Engineer: How does an antibody grip a mostly helical site where a cluster of acidic side chains shares the surface with aromatic rings and amides? Charged groups need partners when they leave water, while rings need nonpolar cover. The target is a DUF7674 domain-containing protein, and the binder is an Fv.

Target: MITRSDMILLLIAADPSLEPQWRLFQEEWADDPEPPLYIALGGLAHHVAGKLERGDTDLMPAIFAVVERWLADGDPYVQNAAAAGFLEGLQNHALNSAVELSSFHQWLGPMSLRAWNSLDAAWGQGLDNPS

Starting design: VH: QVQLTESGPGLVAPSQSLSITCTVSGFSLSTSRIHWVRQPPGKGLEWLVVIWEDGGAAYNSALKSRLSISKDNSKSQVFLKMNSLQTDDTAMYYCARRISLSYWGQGTTLTVSS VL: DIELTQSPATLSVTPGDSVSLSCRASQSIGYSLHWYQQKSHESPRLLIKYAKYLRSGIPSRFSGSGSGTDFTLSINSVETEDFGMYFCQQSYDNPYTFGGGTKLEIK

A model of the two together, with the target as the first chain:
């Protein structure tokens, strides 16, 4: 079972270019006893979405394989952070940019797609024409 | 102890340049970002610029043509330069640390007057 | 640039009242919203980061809520030392803009 102590390290192992963003989160929250990992995951998602915008997609399969593992084998904290932090972070980036929400679908495993669609339905209820 | 201290000229004539320094202690400029924020008398806060850990910077677009920022990690100093000063540049100038500005200096007053 | 609209501009209350201050963003900024207090002749101080995380040393009567575009700073039972200016700021995207502020003053 994947816990909060392993969660971020698995993602960095899939793509080491994420390590600087993780270090920034650790510095920002150094004075806090229980840093909220879903905030870290939102920032990491923003970084990953930026890689898509630049066409830097070689590691996307490895990144999203980790997301699938979080949802399949994570504890309740990890599962919630994967959805509300990382996947929602990708959707939020797409709503604020030229990146289409569908751009990530090719890498979503079964658990990730279910979580993604649940989040997307929530946006659809409140968003009729997002640009 | 984290500390930030601003220092500058106090009074400058219009059309001249401002150069102010933020001296830091208790952390490394190579691992933390520094912002400059100003506040005109009786008014709100205006974000000016950030210098990132790697030395890159992002500027308030309305002021970008007049601002430059640099740092010297070995001296623990960040330098702000603003050209073509006008009277409405009169303000308190603060430096602050982190993404959420968790540490602030006490500020240095700049008055732009003939 | 992301605009932050704070309301009301001024909030007049009696000590002991509970109040809410609003900050609205011009686009979704997730949780990347921070609240600062500034008393007369002082530097701003961080109260709450990332919408709801109370900074160590800030009294528990302060709390934050919201995400996306709508954010609220709440003060339970206002004390005399709480009067002053309150600013929100976003760190979602450059430039890291501030709201115009809310003045909390004694009625």
């Amino acid at each position: 079972m994947i816990t909060r102590s392993d969660m971020i390290l698995l993602l960095i192992a899939a793509d080491p270019s994420l390590e600087p963003q993780w270090r920034l989160f650790q510095e920002e929250w150094a004075d806090d006893p229980e840093p909220p990992l879903y905030i870290a995951l939102g920032g990491l998602a923003h970084h990953v979405a930026g890689k898509l915008e630049r066409g830097d997609t070689d590691l996307m399969p490895a990144i999203f394989a980790v997301v699938e593992r979080w949802l399949a084998d994570g504890d309740p904290y990890v599962q919630n952070a994967a959805a509300a932090g990382f996947l929602e972070g990708l959707q939020n980036h797409a709503l604020n940019s030229a990146v289409e929400l569908s751009s990530f679908h090719q890498w979503l495993g079964p658990m990730s797609l279910r979580a993604w669609n649940s989040l997307d339905a929530a946006w659809g209820q409140g968003l009729d024409n997002p640009s | 102890q984290v500390q930030l201290t601003e220092s500058g000229p106090g009074l400058v004539a219009p059309s001249q340049s401002l150069s102010i320094t933020c001296t830091v202690s208790g952390f490394s400029l190579s691992t933390s970002r520094i912002h400059w924020v100003r506040q005109p008398p009786g008014k709100g806060l205006e974000w000016l610029v950030v210098i990132w850990e790697d030395g890159g910077a992002a500027y308030n677009s309305a002021l970008k043509s007049r601002l430059s920022i640099s740092k010297d990690n070995s001296k623990s100093q960040v330098f702000l330069k603003m050209n073509s000063l006008q009277t409405d540049d009169t303000a308190m100038y603060y430096c602050a640390r982190r993404i959420s500005l968790s540490y602030w200096g006490q500020g240095t007053t700049l008055t732009v007057s003939s | 640039d992301i605009e932050l609209t704070q309301s009301p501009a001024t909030l007049s209350v009696t000590p002991g009242d509970s109040v809410s201050l609003s900050c609205r963003a011009s686009q979704s900024i997730g949780y990347s919203l921070h609240w600062y207090q500034q008393k007369s002749h002082e530097s701003p101080r961080l109260l709450i980061k990332y919408a709801k995380y109370l900074r160590s040393g800030i009294p528990s009567r302060f709390s934050g809520s919201g995400s996306g575009t709508d954010f609220t700073l709440s003060i339970n039972s206002v004390e005399t030392e709480d009067f002053g200016m309150y600013f929100c700021q976003q760190s979602y995207d450059n430039p890291y803009t501030f709201g115009g502020g809310t003045k909390l003053e004694i009625k």

Analyst: The structures and binding effects here are all computed, with no experimental measurements behind them. Numbering runs sequentially along each chain rather than by an antibody scheme, and binder residues carry VH or VL. Initially, the third VH loop and VL K49 meet target E27, E28, D31 and D32. VL tyrosines cover target W29, P36, Y38 and I39, and the first VL loop reaches target N92 and N96.

Engineer: Is complex formation favoured or disfavoured by VL Q27→F/Y53→L/Y92→T?

Analyst: Strongly disfavoured in the prediction, so the starting design stays. VL Q27 and VL Y92 originally hydrogen-bond to target N96, while VL Y53 lies against target W29, P36 and Y38 and hydrogen-bonds to the last. The variant has no reliable modelled placement, and no single mutation can be blamed.

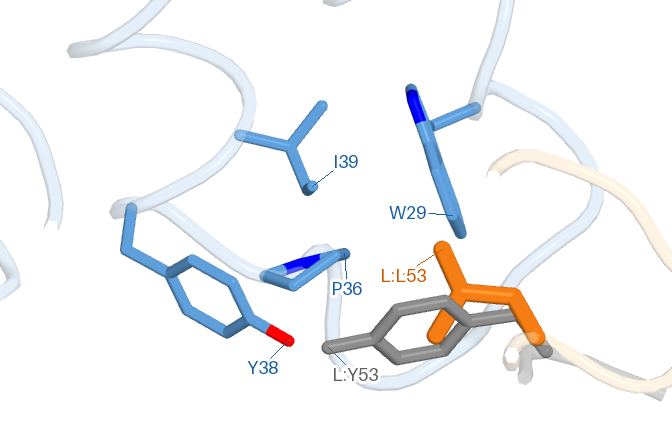
VL Y53→L is overlaid on the earlier pose near target W29, P36, Y38 and I39, with the old side chain gray, the new one orange and target residues blue. In every panel, a dashed line is a polar contact in that particular model; only those that persist from model to model count as bonds in the text.

Engineer: In what direction, if any, would VL S28→L move binding?

Analyst: Upward, by prediction, making this the best design so far. Leucine gives up serine's hydrogen bond to target N92, keeps the backbone bond to target N96, and settles against target L95 and W123. Covering that nonpolar pair plausibly supplies the gain. Elsewhere, VL D93 gains a hydrogen bond to target H46, and VL Y53 loses its packing against target Y38.

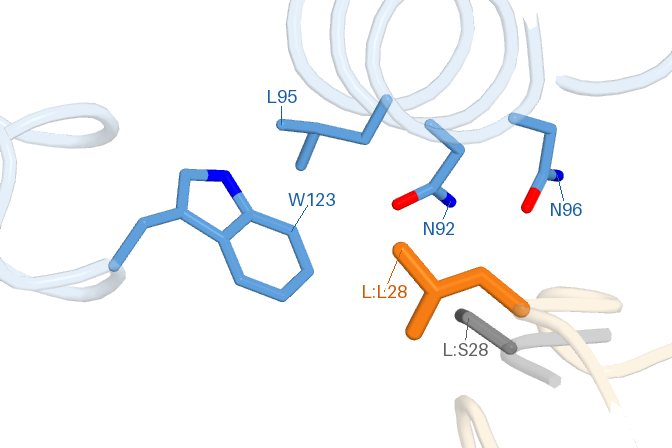
VL S28→L is shown with target N92, L95, N96 and W123.

Engineer: Characterise the binding outcome of VH S32→R.

Analyst: Predicted binding is greatly impaired, and serine stays. Its hydrogen bond to target E27 gives way to a salt bridge and packing with the same glutamate. That looks attractive, so the contacts do not explain the loss.

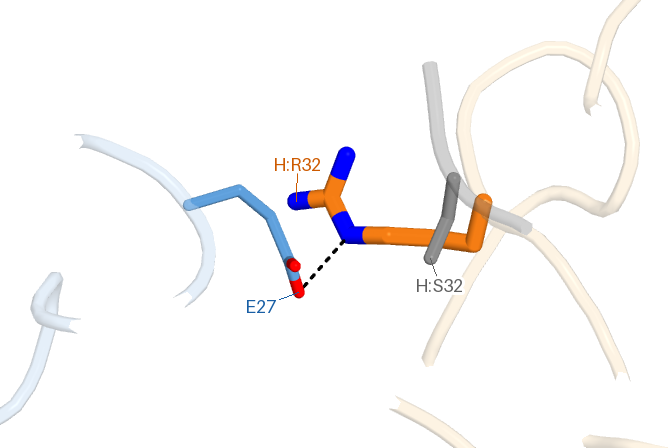
VH S32→R is shown with target E27.

Engineer: Does VH S32→T/VL L28→D/VL K49→R favour or disfavour the complex?

Analyst: It heavily disfavours the modelled complex and is not kept. Beforehand, VH S32 bonds to target E27, VL L28 covers target L95 and W123, and VL K49 pairs with target E28 and D32. Aspartate probably suits that nonpolar patch poorly, but the new arrangement is too uncertain to read, and the mutations' effects cannot be separated.

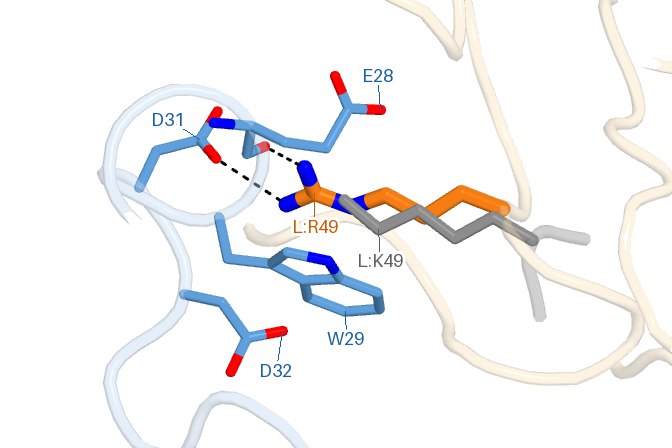
VL K49→R is shown with target E28, W29, D31 and D32.

Engineer: Which way, if at all, does VL Y53→F shift binding?

Analyst: Predicted binding moves upward, and the mutation is carried forward. Removing the hydroxyl removes a hydrogen bond to target Y38. The ring still meets target W29 and P36, and now rests against target Y38 instead of I39. This aromatic patch seems to value the ring's fit above that polar bond.

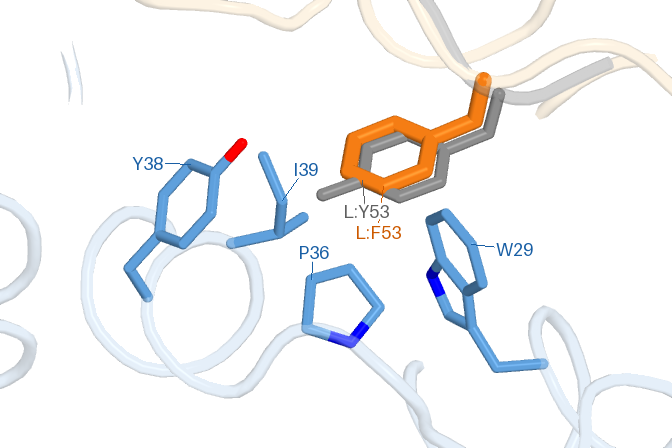
VL Y53→F is shown with target W29, P36, Y38 and I39.

Engineer: How would you characterise binding after VL L28→S?

Analyst: Impaired, according to the prediction, so leucine remains. Serine hydrogen-bonds to target N92 and keeps the backbone bond to N96, but loses contact with target L95 and W123. This reversal supports the inference that nonpolar contact matters here.

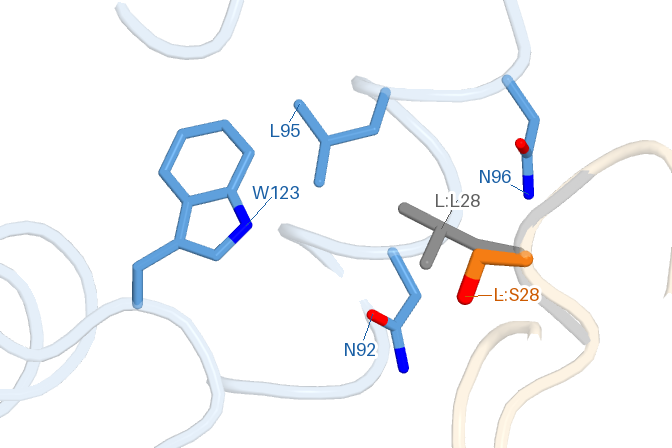
VL L28→S is shown with target N92, L95, N96 and W123.

Engineer: Is association favoured or disfavoured by VL Y31→S?

Analyst: Neither; computed association is about the same, and tyrosine is retained. In the best design so far, this first-loop ring contacts target Y38, I39 and N129, with a hydrogen bond to the last. Serine only grazes target Y38 and I39, so the ring's contacts apparently bring little net benefit.

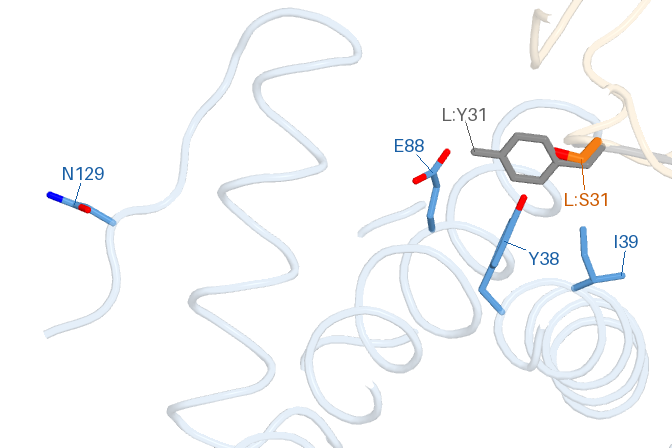
VL Y31→S is shown with target Y38, I39, E88 and N129.

Engineer: In what direction, if any, does VH R98→K/VL Q27→L/VL K52→H take binding?

Analyst: Upward in the prediction, and all three join the best design so far. In the third VH loop, lysine keeps arginine's salt bridge to target D31 and packing against E28, while its hydrogen bond moves from the target's E27 backbone to that of E28. VL L27 lies against target N96 as glutamine does just before the change, and VL H52 preserves the hydrogen bond to target Y38. These modest differences do not reveal which mutation helps.

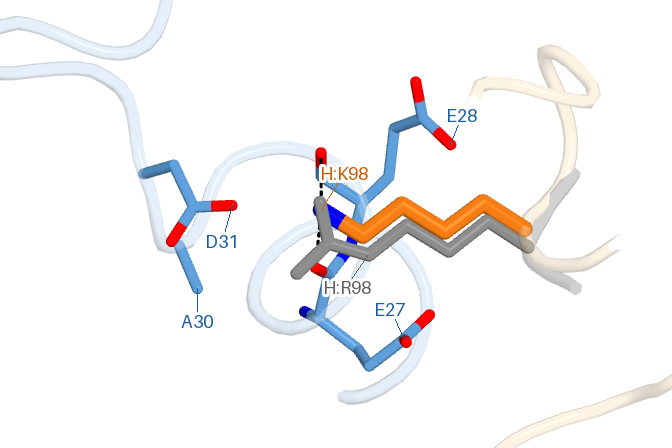
VH R98→K is shown with target E27, E28, A30 and D31.

Engineer: Describe the binding outcome of VH S32→D.

Analyst: Predicted binding is essentially unchanged, so serine stays. A hydrogen bond to target E27 is replaced by a negative charge close to that glutamate, which would ordinarily repel. With aspartate tolerated and arginine costly, simple charge matching cannot explain this position.

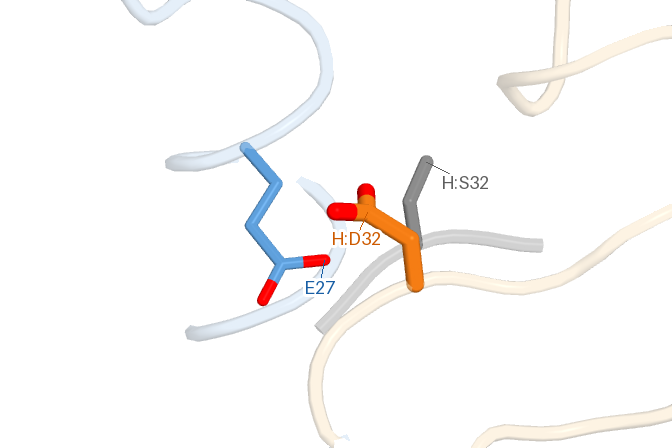
VH S32→D is shown with target E27.

Engineer: Is complex formation favoured or disfavoured by VL K49→F?

Analyst: It is predicted to be sharply disfavoured, and lysine is kept. This framework residue forms salt bridges with target E28 and D32, hydrogen-bonds to the E28 backbone and leans on target W29. The variant yields no trustworthy pose. Phenylalanine offers neither charge nor a hydrogen-bond donor, which probably leaves those acids short of a partner.

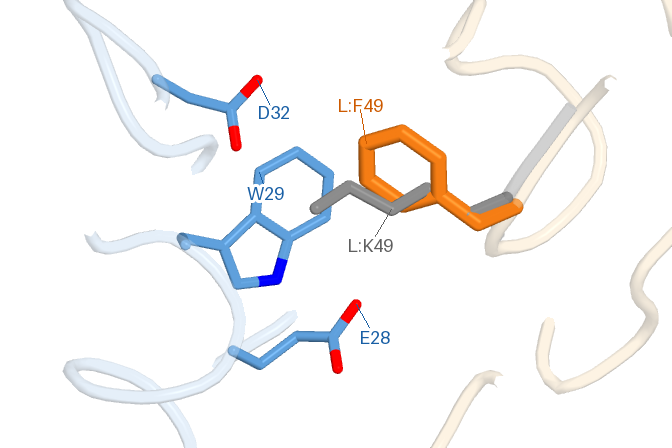
VL K49→F is overlaid on the earlier pose near target E28, W29 and D32.

Engineer: Where, if anywhere, does VL L28→N/F53→Y/Y92→F move binding?

Analyst: Far downward, as modelled, so none is adopted. VL N28 engages target N92 but leaves target L95 and W123. VL Y53 trades packing against target Y38 for a hydrogen bond. VL F92 still touches target H46, but lacks tyrosine's hydrogen bonds to it and to target N92, and VL D93 also loses its bond to target H46. The first two mutations undo earlier gains, so the cost of the third is unknown.

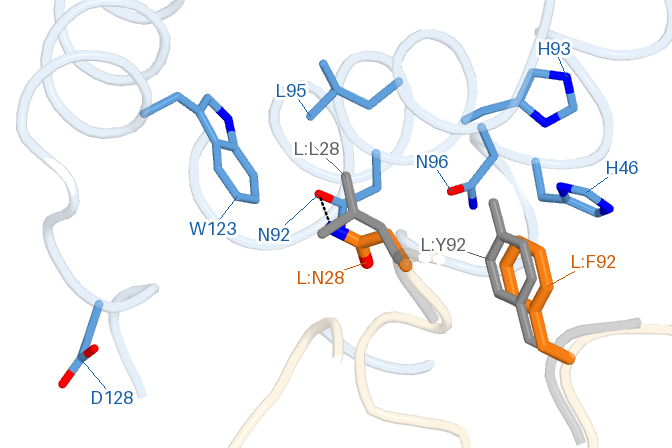
VL L28→N/Y92→F is shown with target H46, N92, L95, N96 and W123.

Engineer: Characterise binding with VL D93→N.

Analyst: About unchanged in the prediction, and aspartate stays. Both the acid and the amide hydrogen-bond to target H46 from the third VL loop, suggesting that this contact does not need a negative charge.

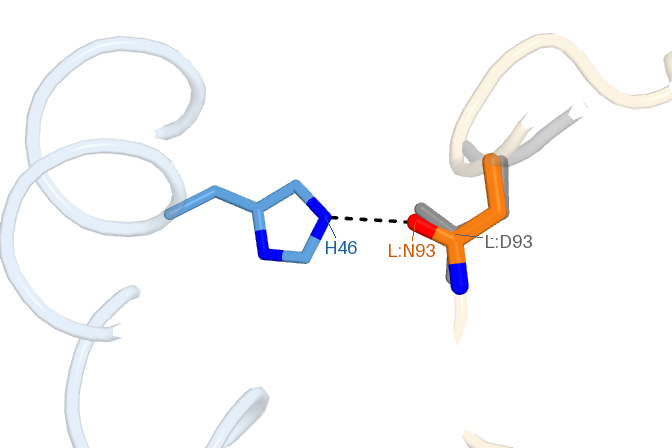
VL D93→N is shown with target H46.

Engineer: Does VL H52→F favour or disfavour association?

Analyst: Neither appreciably, by prediction, so histidine remains. Its hydrogen bond from the second VL loop to target Y38 disappears, and phenylalanine makes only glancing contact there. That bond appears dispensable.

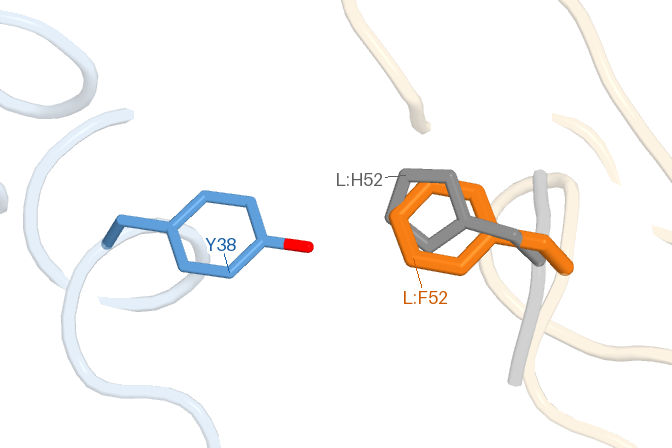
VL H52→F is shown with target Y38.

Engineer: In what direction, if any, would VL L28→V move binding?

Analyst: Downward, as computed, and leucine is retained. Valine keeps the backbone bond to target N96, but sits against target N92 instead of L95 and W123. Hydrogen bonds to target N92 from this backbone and from VL Y92 are also lost. Being nonpolar seems insufficient without leucine's longer reach.

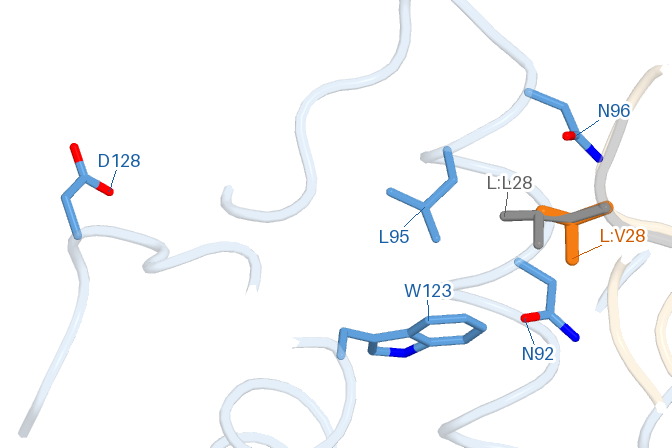
VL L28→V is shown with target N92, L95, N96 and W123.

Engineer: Which design comes out best overall?

Analyst: The one carrying VH R98→K and VL Q27→L/S28→L/K52→H/Y53→F. It is predicted to bind far better than the start, and its interface is modelled with confidence.

Final design: VH: QVQLTESGPGLVAPSQSLSITCTVSGFSLSTSRIHWVRQPPGKGLEWLVVIWEDGGAAYNSALKSRLSISKDNSKSQVFLKMNSLQTDDTAMYYCARKISLSYWGQGTTLTVSS VL: DIELTQSPATLSVTPGDSVSLSCRASLLIGYSLHWYQQKSHESPRLLIKYAHFLRSGIPSRFSGSGSGTDFTLSINSVETEDFGMYFCQQSYDNPYTFGGGTKLEIK

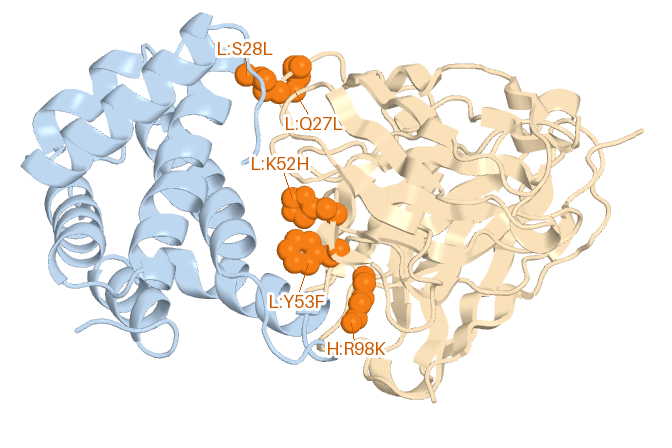
The whole final complex is shown with the target pale blue, the binder pale orange and side chains that differ from the start as orange spheres.

Engineer: What does this target want from a binder?

Analyst: The predictions favour a nonpolar side chain at VL 28 long enough to reach target L95 and W123, as leucine is, and phenylalanine at VL 53 against target W29, P36 and Y38. At the acidic cluster, they favour keeping VL K49 beside target E28 and D32. VH K98 pairs with target D31, though its benefit is seen only alongside VL L27 and VL H52. VH I99, VH S100, VH Y103 and VL Y92 add hydrogen bonds whose individual worth is untested.

There appears to be latitude at VL 31, 52 and 93. The predictions argue against short or polar residues at VL 28, phenylalanine at VL 49, and arginine at VH 32, even though that arginine finds a salt bridge.